Side-chain substitutions in a minibinder against the ribonuclease P protein

The binder covers a patch of beta sheet and an adjoining helix on the protein component of ribonuclease P from an unclassified Salinibacterium. The sheet offers small, largely hydrophobic side chains bordered by arginines, and the helix adds further positive charge. The 67-residue minibinder meets this surface with its first helix, the loop that follows and its first strand.

Target sequence: MRRGRRFTAPHCVVHIVNNERSQSVRFGFIVSKAVGNAVVRNRVRRRLRAAAAQLLPHVQSNVDIVVRALAGSEQAACTTLQAEIAEGIDRIVVKV

Starting binder sequence: SDEYEAALIRLVVEGDEELERQYPDPDQVAFVERDGKPYAVFRVEAEDGSVRYVYVSEDGPVAEEAN

Structure prediction before any mutation:
Amino acid sequence: MRRGRRFTAPHCVVHIVNNERSQSVRFGFIVSKAVGNAVVRNRVRRRLRAAAAQLLPHVQSNVDIVVRALAGSEQAACTTLQAEIAEGIDRIVVKV
Amino acid sequence: SDEYEAALIRLVVEGDEELERQYPDPDQVAFVERDGKPYAVFRVEAEDGSVRYVYVSEDGPVAEEAN
């Protein structure tokens, strides 16, 4: 079993590590300066938080997840960002 | 290394979780290393509208006024 992994999607990079000290799934967010000014970055971060909130009930492991938004993510639909994050989680997190 | 990257990811998650309680939309903007110890740096907006930078290490967040 791997302890840390990365998944690169068109609009974000998903970083996941197992966290044996935590009893829950936790998310963090990095929004690249290439995404835009502070207003734009805050909007993208709020979209990522909303996407992560939708995915939380479906993550079955104690993991810390960082989502790093890339240039172009400000143009992506929230559902697109959610699907990309979900794919990263599905690829990296062992659900058994 | 994988261990170092995992440490950085944990700092971002802890910083985001802790700072979101106090500030709207904390923004992780950089990583720095001081004396071999990594920090995640967050930009936050204080109640008075001023920008502050908070340095988060394995020992927790340290509020600083940085330029």
């Amino acid at each position: 079993m791997r302890r840390g992994r990365r998944f690169t999607a068109p609009h974000c990079v998903v970083h996941i590590v197992n966290n044996e000290r935590s009893q829950s799934v936790r998310f963090g967010f990095i929004v690249s300066k290439a995404v835009g000014n502070a207003v734009v970055r805050n909007r993208v971060r709020r979209r990522l938080r909303a996407a992560a909130a939708q995915l939380l009930p479906h993550v079955q492991s104690n993991v810390d997840i960082v989502v790093r938004a890339l240039a172009g993510s400000e143009q992506a639909a929230c559902t697109t960002l959610q699907a990309e994050i979900a794919e990263g989680i599905d690829r990296i997190v062992v659900k058994v | 290394s994988d261990e170092y990257e995992a440490a950085l990811i944990r700092l971002v998650v802890e910083g985001d979780e802790e700072l979101e309680r106090q500030y709207p939309d904390p923004d992780q903007v950089a990583f720095v290393e001081r004396d071999g110890k990594p920090y995640a740096v967050f930009r936050v907006e204080a109640e008075d509208g001023s920008v502050r930078y908070v340095y988060v290490s394995e020992d927790g967040p340290v509020a600083e006024e940085a330029n």

Nothing here rests on a binding measurement: every structure and every outcome is a prediction. All substitutions are in the binder, and each variant is built from and compared with the best design so far, called the reference.

1. V13E with D16S gives a far poorer predicted binder. In the reference, both positions face the target from the first helix. Binder Val13 rests against target Arg26 and Asp64, while binder Asp16 lies over target Gly28, hydrogen bonds to the backbone of target Phe29 and forms a salt bridge with target Arg49. The variant has no reliable placement on the target. A glutamate may be repelled by target Asp64, and serine may be too short to reach the backbone, but the two effects cannot be separated.

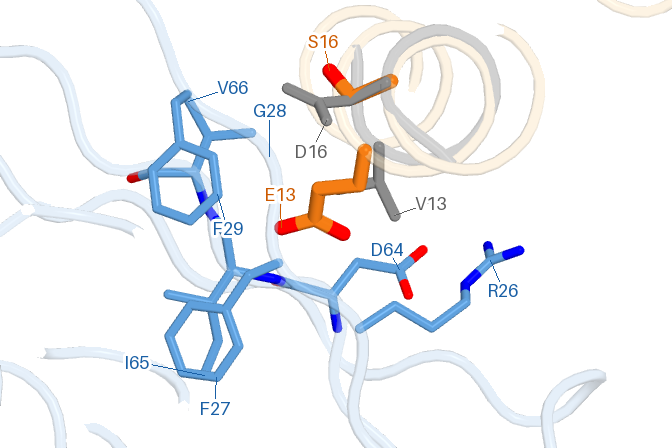
V13E and D16S on the reference pose near target Arg26, Gly28, Phe29 and Asp64, with old side chains in gray, new ones in orange and target residues in blue. The close-ups each come from a single predicted structure, whose polar contacts are dashed; the text goes by what most predictions agree on, which may be fewer bonds.

2. Combining E5L and V12E makes the design a far poorer predicted binder, with no dependable binding mode. On the first helix, binder Glu5 forms a salt bridge with target Arg6 and a hydrogen bond with target His15, neither of which leucine can make. Binder Val12 sits on target Gly28, Ile30 and Val66, where a carboxylate would probably be buried without a partner. Either substitution could account for the loss.

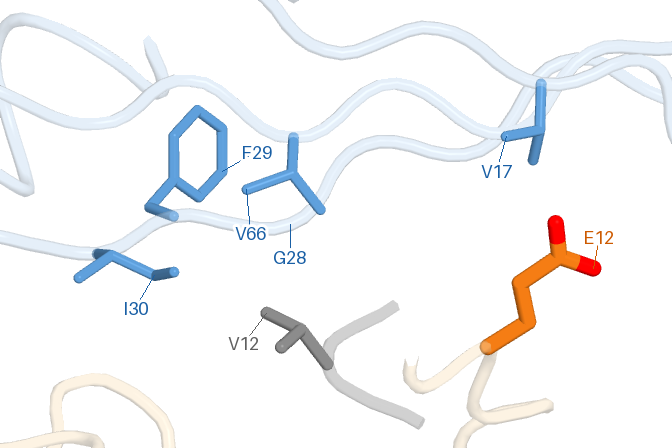
V12E on the reference pose, beside target Gly28, Ile30 and Val66.

3. With D27W, the design is a much poorer predicted binder. Binder Asp27, in the first strand, forms salt bridges with target Arg41 and Arg45. Tryptophan gives up that charge pairing and needs far more room. The model settles on no clear complex, which suggests that, with these neighbors, the ring does not make up for what is lost.

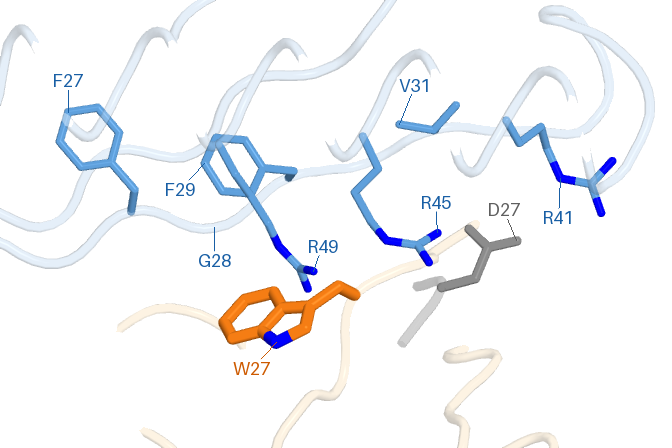
D27W with target Val31, Arg41, Arg45 and Arg49.

4. E5K together with A6L yields a far poorer predicted binder that lacks a well-defined pose. Lysine replaces the salt bridge from binder Glu5 to target Arg6 with likely repulsion. Binder Ala6 only grazes target Val17, and leucine could crowd that spot. Binder Glu5 has now been replaced in two unfavorable pairs, which is suggestive but does not isolate its role.

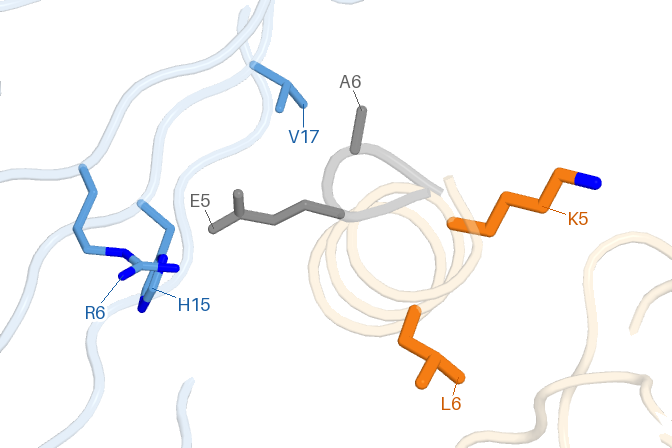
E5K and A6L on the reference pose, near target Arg6, His15 and Val17.

5. The variant carrying D16Q and Q28V is a better predicted binder. Binder Gln16 gives up the aspartate's salt bridge with target Arg49 but hydrogen bonds to the backbone of both target Phe27 and Phe29. A longer amide that can both donate and accept may suit this exposed strand. In the binder's first strand, Gln28 lay against target Ile30, whereas Val28 only brushes target Phe29 and Ile30; any benefit there may come from valine's preference for strands. Binder Glu20 and Asp25 lose their packing against target Arg49 and Asn42, respectively. The credit belongs to the pair, and both substitutions enter the reference.

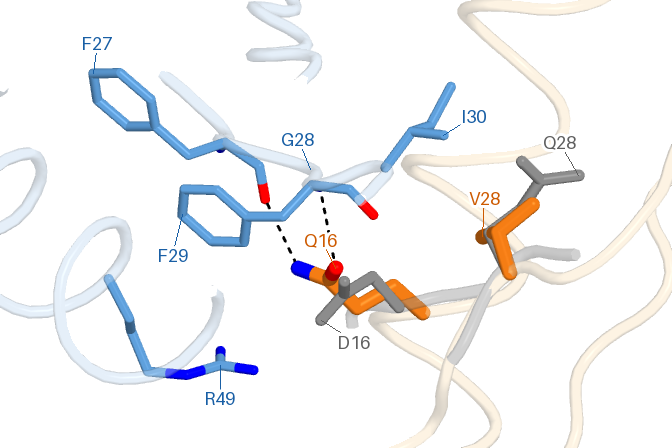
D16Q and Q28V alongside target Phe27, Phe29, Ile30 and Arg49.

6. E20Q plus R43V produces a markedly poorer predicted binder. Binder Glu20, on the first helix, has a salt bridge with target Arg49, which the neutral glutamine scarcely reaches. Binder Arg43, on the second strand, has only a glancing contact with target Ala38, and valine makes no consistent contact at all. New packing between binder Asp25 and target Arg45 does not compensate. The lost salt bridge is the more visible cause, although the arginine may matter too.

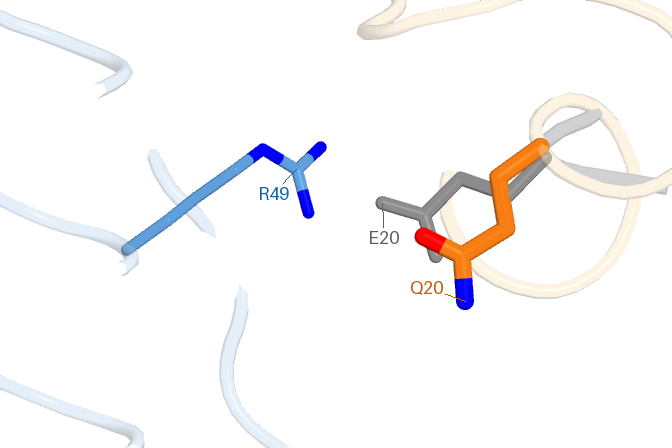
E20Q next to target Arg49.

7. E17Q leaves the design about equally good as a predicted binder. On the first helix, binder Glu17 forms a salt bridge with target Arg26, and glutamine replaces it with a hydrogen bond to the same residue. A neutral polar contact appears to be enough here. The reference keeps its glutamate.

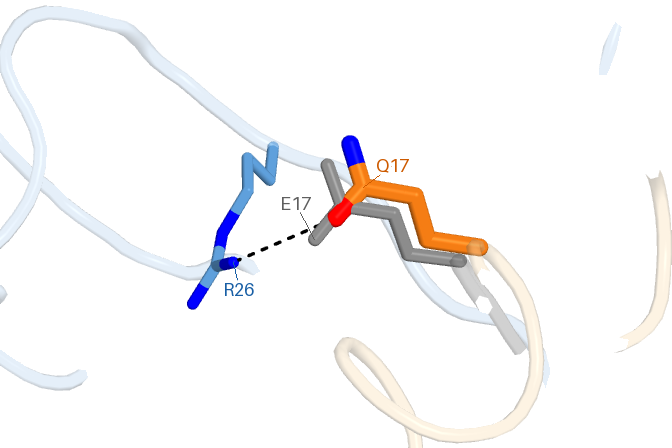
E17Q next to target Arg26.

8. V29W makes a better predicted binder. Binder Val29, in the first strand, hardly reaches target Lys33. The tryptophan lies against target Lys33 and Arg41 and adds a hydrogen bond to Lys33 that involves the backbone, while binder Asp25 gains a salt bridge with target Arg49. A broad aromatic ring pairs well with the long aliphatic stems and positive tips of lysine and arginine, which probably explains the gain. Binder Trp29 is carried forward.

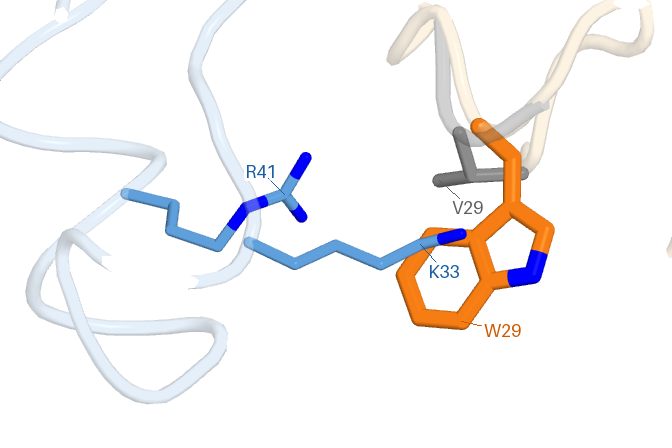
V29W with target Lys33 and Arg41.

9. The P26W variant is a far poorer predicted binder, and no convincing complex emerges. Binder Pro26, in the loop before the first strand, makes only slight contact with target Arg45, so lost contacts explain little. Proline may hold the loop in a shape that positions its neighbors, or the tryptophan may simply not fit.

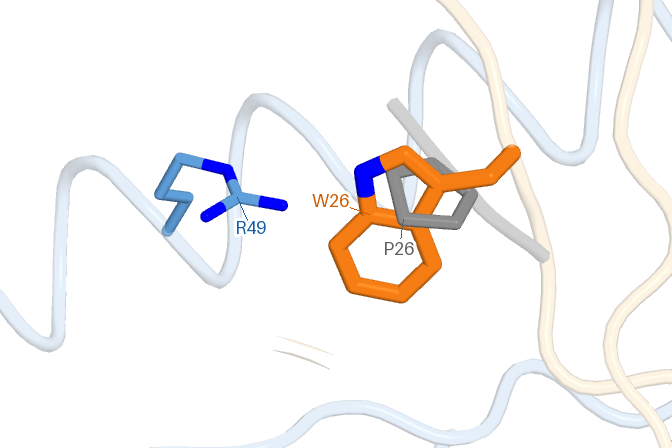
P26W on the reference pose, near target Arg49.

10. Pairing D2E with R43L results in a much poorer predicted binder whose position on the target is uncertain. In the reference, binder Asp2 just brushes target Arg3, as binder Arg43 does target Ala38. Such faint contacts do not explain so large a drop. This is the second unfavorable pair to put a hydrophobic residue at binder position 43, though neither tests it alone.

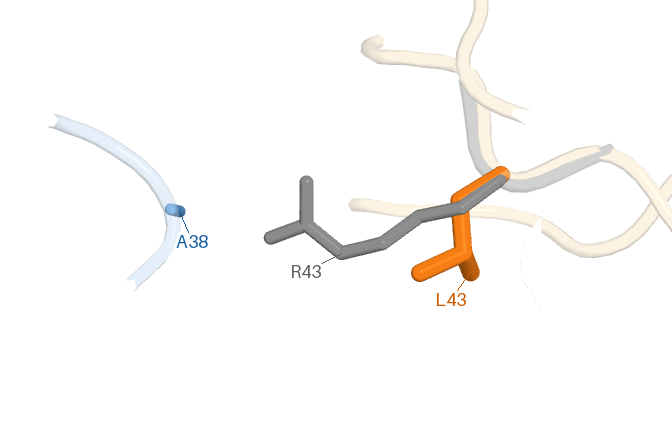
R43L on the reference pose, near target Ala38.

11. R10E gives a far poorer predicted binder, with no trustworthy pose. Binder Arg10, on the first helix, lies at the fringe of the interface near target Val17 and Asp64. Reversing its charge may cause repulsion from that aspartate or unsettle an already acidic helix. A target rich in arginine evidently does not reward added negative charge everywhere.

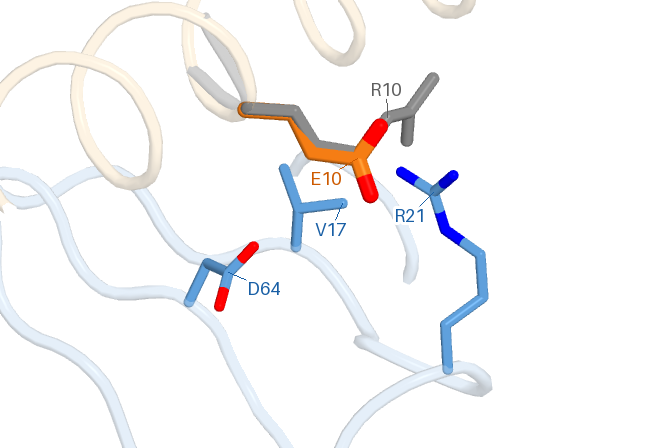
R10E on the reference pose, near target Val17, Arg21 and Asp64.

12. After E14M, the design is neither a better nor a poorer predicted binder. Binder Glu14, on the first helix, forms salt bridges with target Arg21 and Arg26, whereas methionine has no persistent contact with the target. Binder Gln16 gains some packing against target Phe29. That may offset the loss, or these salt bridges may be worth little in competition with water. The substitution is not kept.

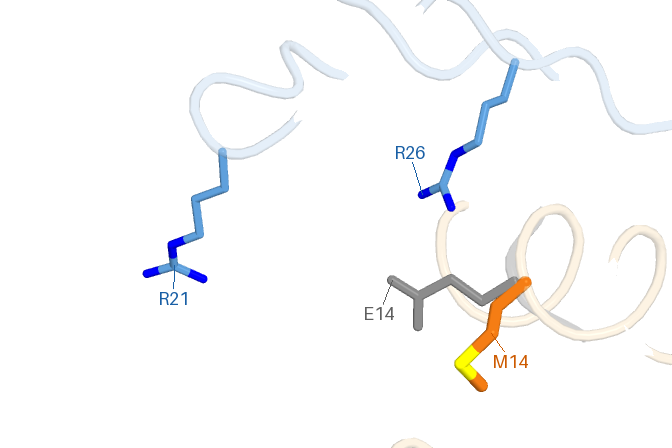
E14M with target Arg21 and Arg26.

13. E17I combined with E20D is a poorer predicted binder. Binder Ile17 trades the salt bridge with target Arg26 for nonpolar packing, and binder Asp20 retains the salt bridge with target Arg49. Since glutamine is tolerated at binder position 17, lost charge alone is an unlikely explanation. That position may need a polar group, or the helix may suffer because isoleucine and aspartate both favor helices less than glutamate does.

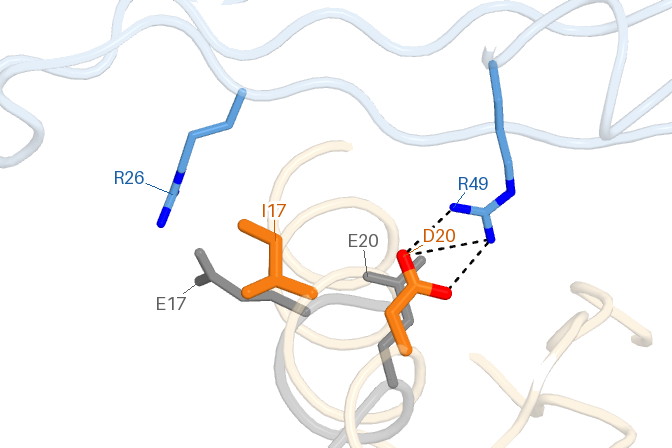
E17I and E20D with target Arg26 and Arg49.

14. F31Y turns the reference into a far poorer predicted binder. Binder Phe31, in the first strand, rests on target Ile30; with tyrosine, the model finds no reliable arrangement. The only addition is a hydroxyl group, so the ring probably occupies a snug, nonpolar space where that group has neither room nor a partner.

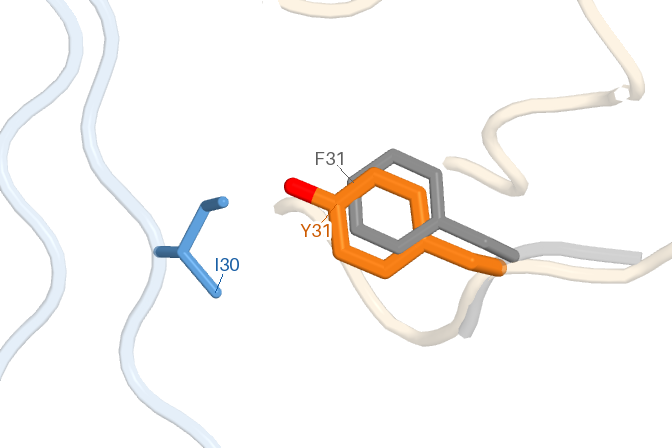
F31Y beside target Ile30.

15. D27W, applied to the present reference, gives a better predicted binder. The salt bridges from binder Asp27 to target Arg41 and Arg45 give way to a ring that lies against both arginines and target Val31. The binder shifts as a whole. Its Gln16 and Glu17 now lean on target Arg26, its Glu5 packs against target His15 instead of hydrogen bonding to it, and its Ala6 and Ile9 lose their packing with target Val17. The same substitution was strongly unfavorable in variant 3, and the designs differ only by D16Q, Q28V and V29W. Some or all of these apparently let the binder accommodate the ring. Binder Trp27 joins the reference.

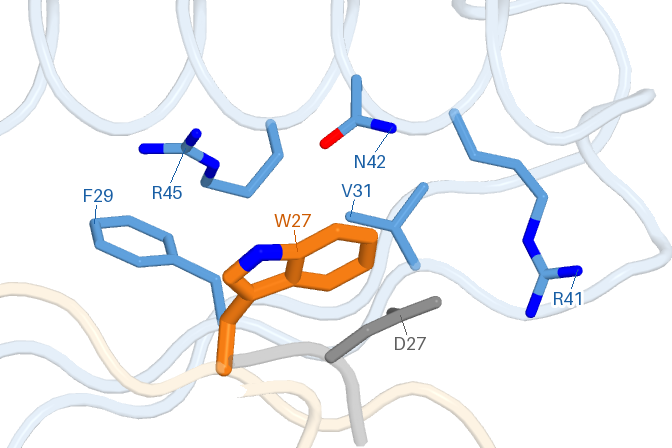
D27W with target Val31, Arg41, Asn42 and Arg45.

16. E5W is a much poorer predicted binder. Binder Glu5 packs against target Arg6 and His15 and forms a salt bridge with the arginine, but tryptophan only skims both. Elsewhere, binder Trp27 gains contact with target Asn42, while binder Arg43 loses its hydrogen bond to that residue. Unlike the arginines on the target helix, target Arg6 seems to call for an opposite charge rather than an aromatic ring.

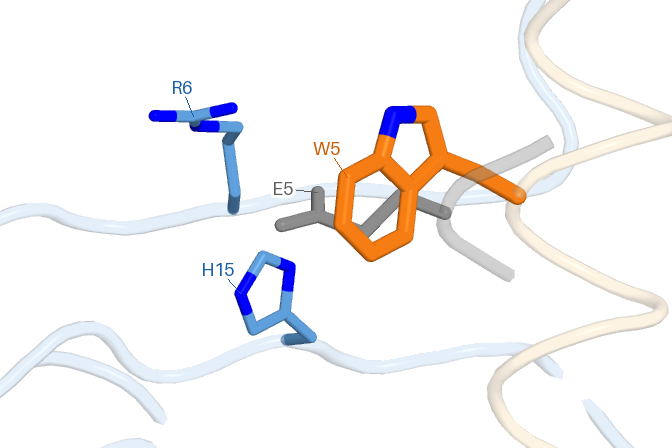
E5W near target Arg6 and His15, with the earlier binder laid onto the new pose.

17. E5N also yields a far poorer predicted binder. The short, neutral asparagine keeps none of the glutamate's contacts with target Arg6 and His15, and the pose moves. Binder Ile9, Val12 and Val13 gain packing against target Val17, Gly28 and Arg26, respectively, but binder Gln16 and Glu17 lose theirs against target Arg26, and binder Glu20 loses the salt bridge it has with that arginine in the reference. Every replacement tried at binder position 5 removes the negative charge and fares badly, suggesting that glutamate anchors this end of the helix.

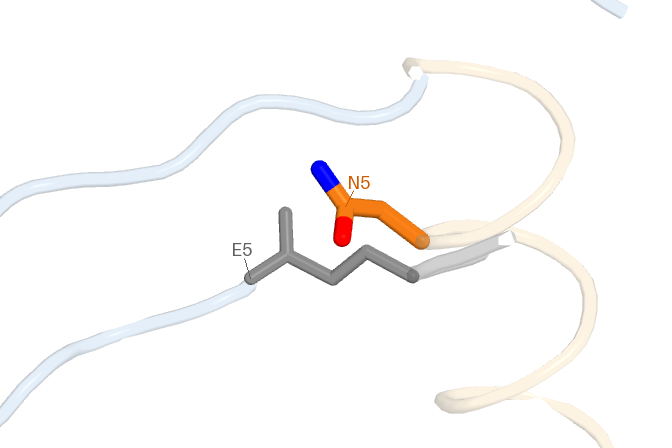
E5N, with the earlier binder laid onto the new pose and no target residue close enough to be drawn.

18. V12A with F31L makes a far poorer predicted binder. Binder Ala12 still contacts target Ile30 and Val66, and binder Leu31 still contacts target Ile30, though binder Arg43 loses its hydrogen bond to target Asn42. Both new side chains are smaller, so they probably fill the hydrophobic center of the interface less completely. The share due to each is unknown.

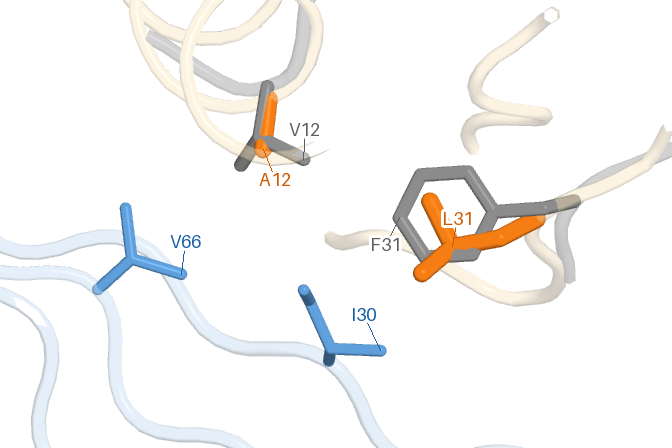
V12A and F31L with target Ile30 and Val66.

The best design overall is variant 15, which carries D16Q, D27W, Q28V and V29W. It is a far better predicted binder than the starting design, and its interface is modelled with confidence.

Final binder sequence: SDEYEAALIRLVVEGQEELERQYPDPWVWAFVERDGKPYAVFRVEAEDGSVRYVYVSEDGPVAEEAN

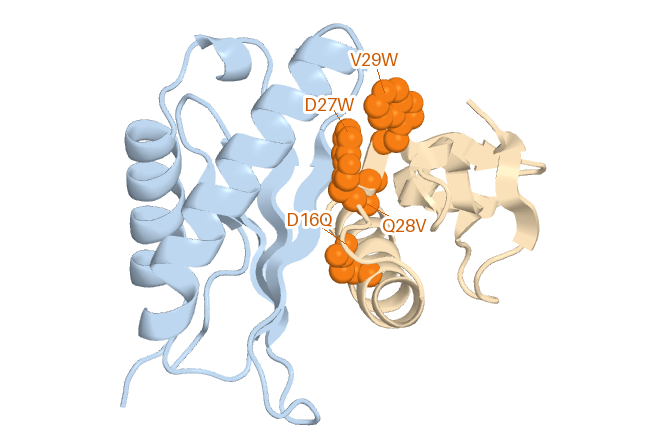
The whole final complex, with the target in pale blue, the binder in pale orange and the side chains that differ from the start as orange spheres.

The predictions favor a closely fitted hydrophobic center, with binder Val12 and Phe31 on target Ile30 and binder Ile9 and Val12 on target Val66. Next to it, they favor glutamine at binder position 16, which ends up against target Arg26 and Gly28, together with valine at binder position 28, whose backbone hydrogen bonds to that of target Phe29 and Val31. Toward the target helix they favor aromatic rings: binder Trp29 against target Ala38 and Arg41, and, once the other substitutions are present, binder Trp27 against target Val31, Arg41 and Arg45.

Negative charge is favored at particular places around this center. The clearest is binder Glu5 opposite target Arg6. The final model also pairs binder Glu20 with target Arg26 and binder Asp25 with target Arg45 and Arg49, whereas the charges at binder positions 14 and 17 appeared dispensable when tested. The predictions argue against removing the charge at binder position 5, reversing it at position 10, replacing the loop's Pro26 with a bulky ring or adding a hydroxyl to Phe31. On the weaker evidence of paired substitutions, they also disfavor shrinking the hydrophobic center, placing acids at binder positions 12 and 13, and replacing binder Arg43 with a hydrophobic residue.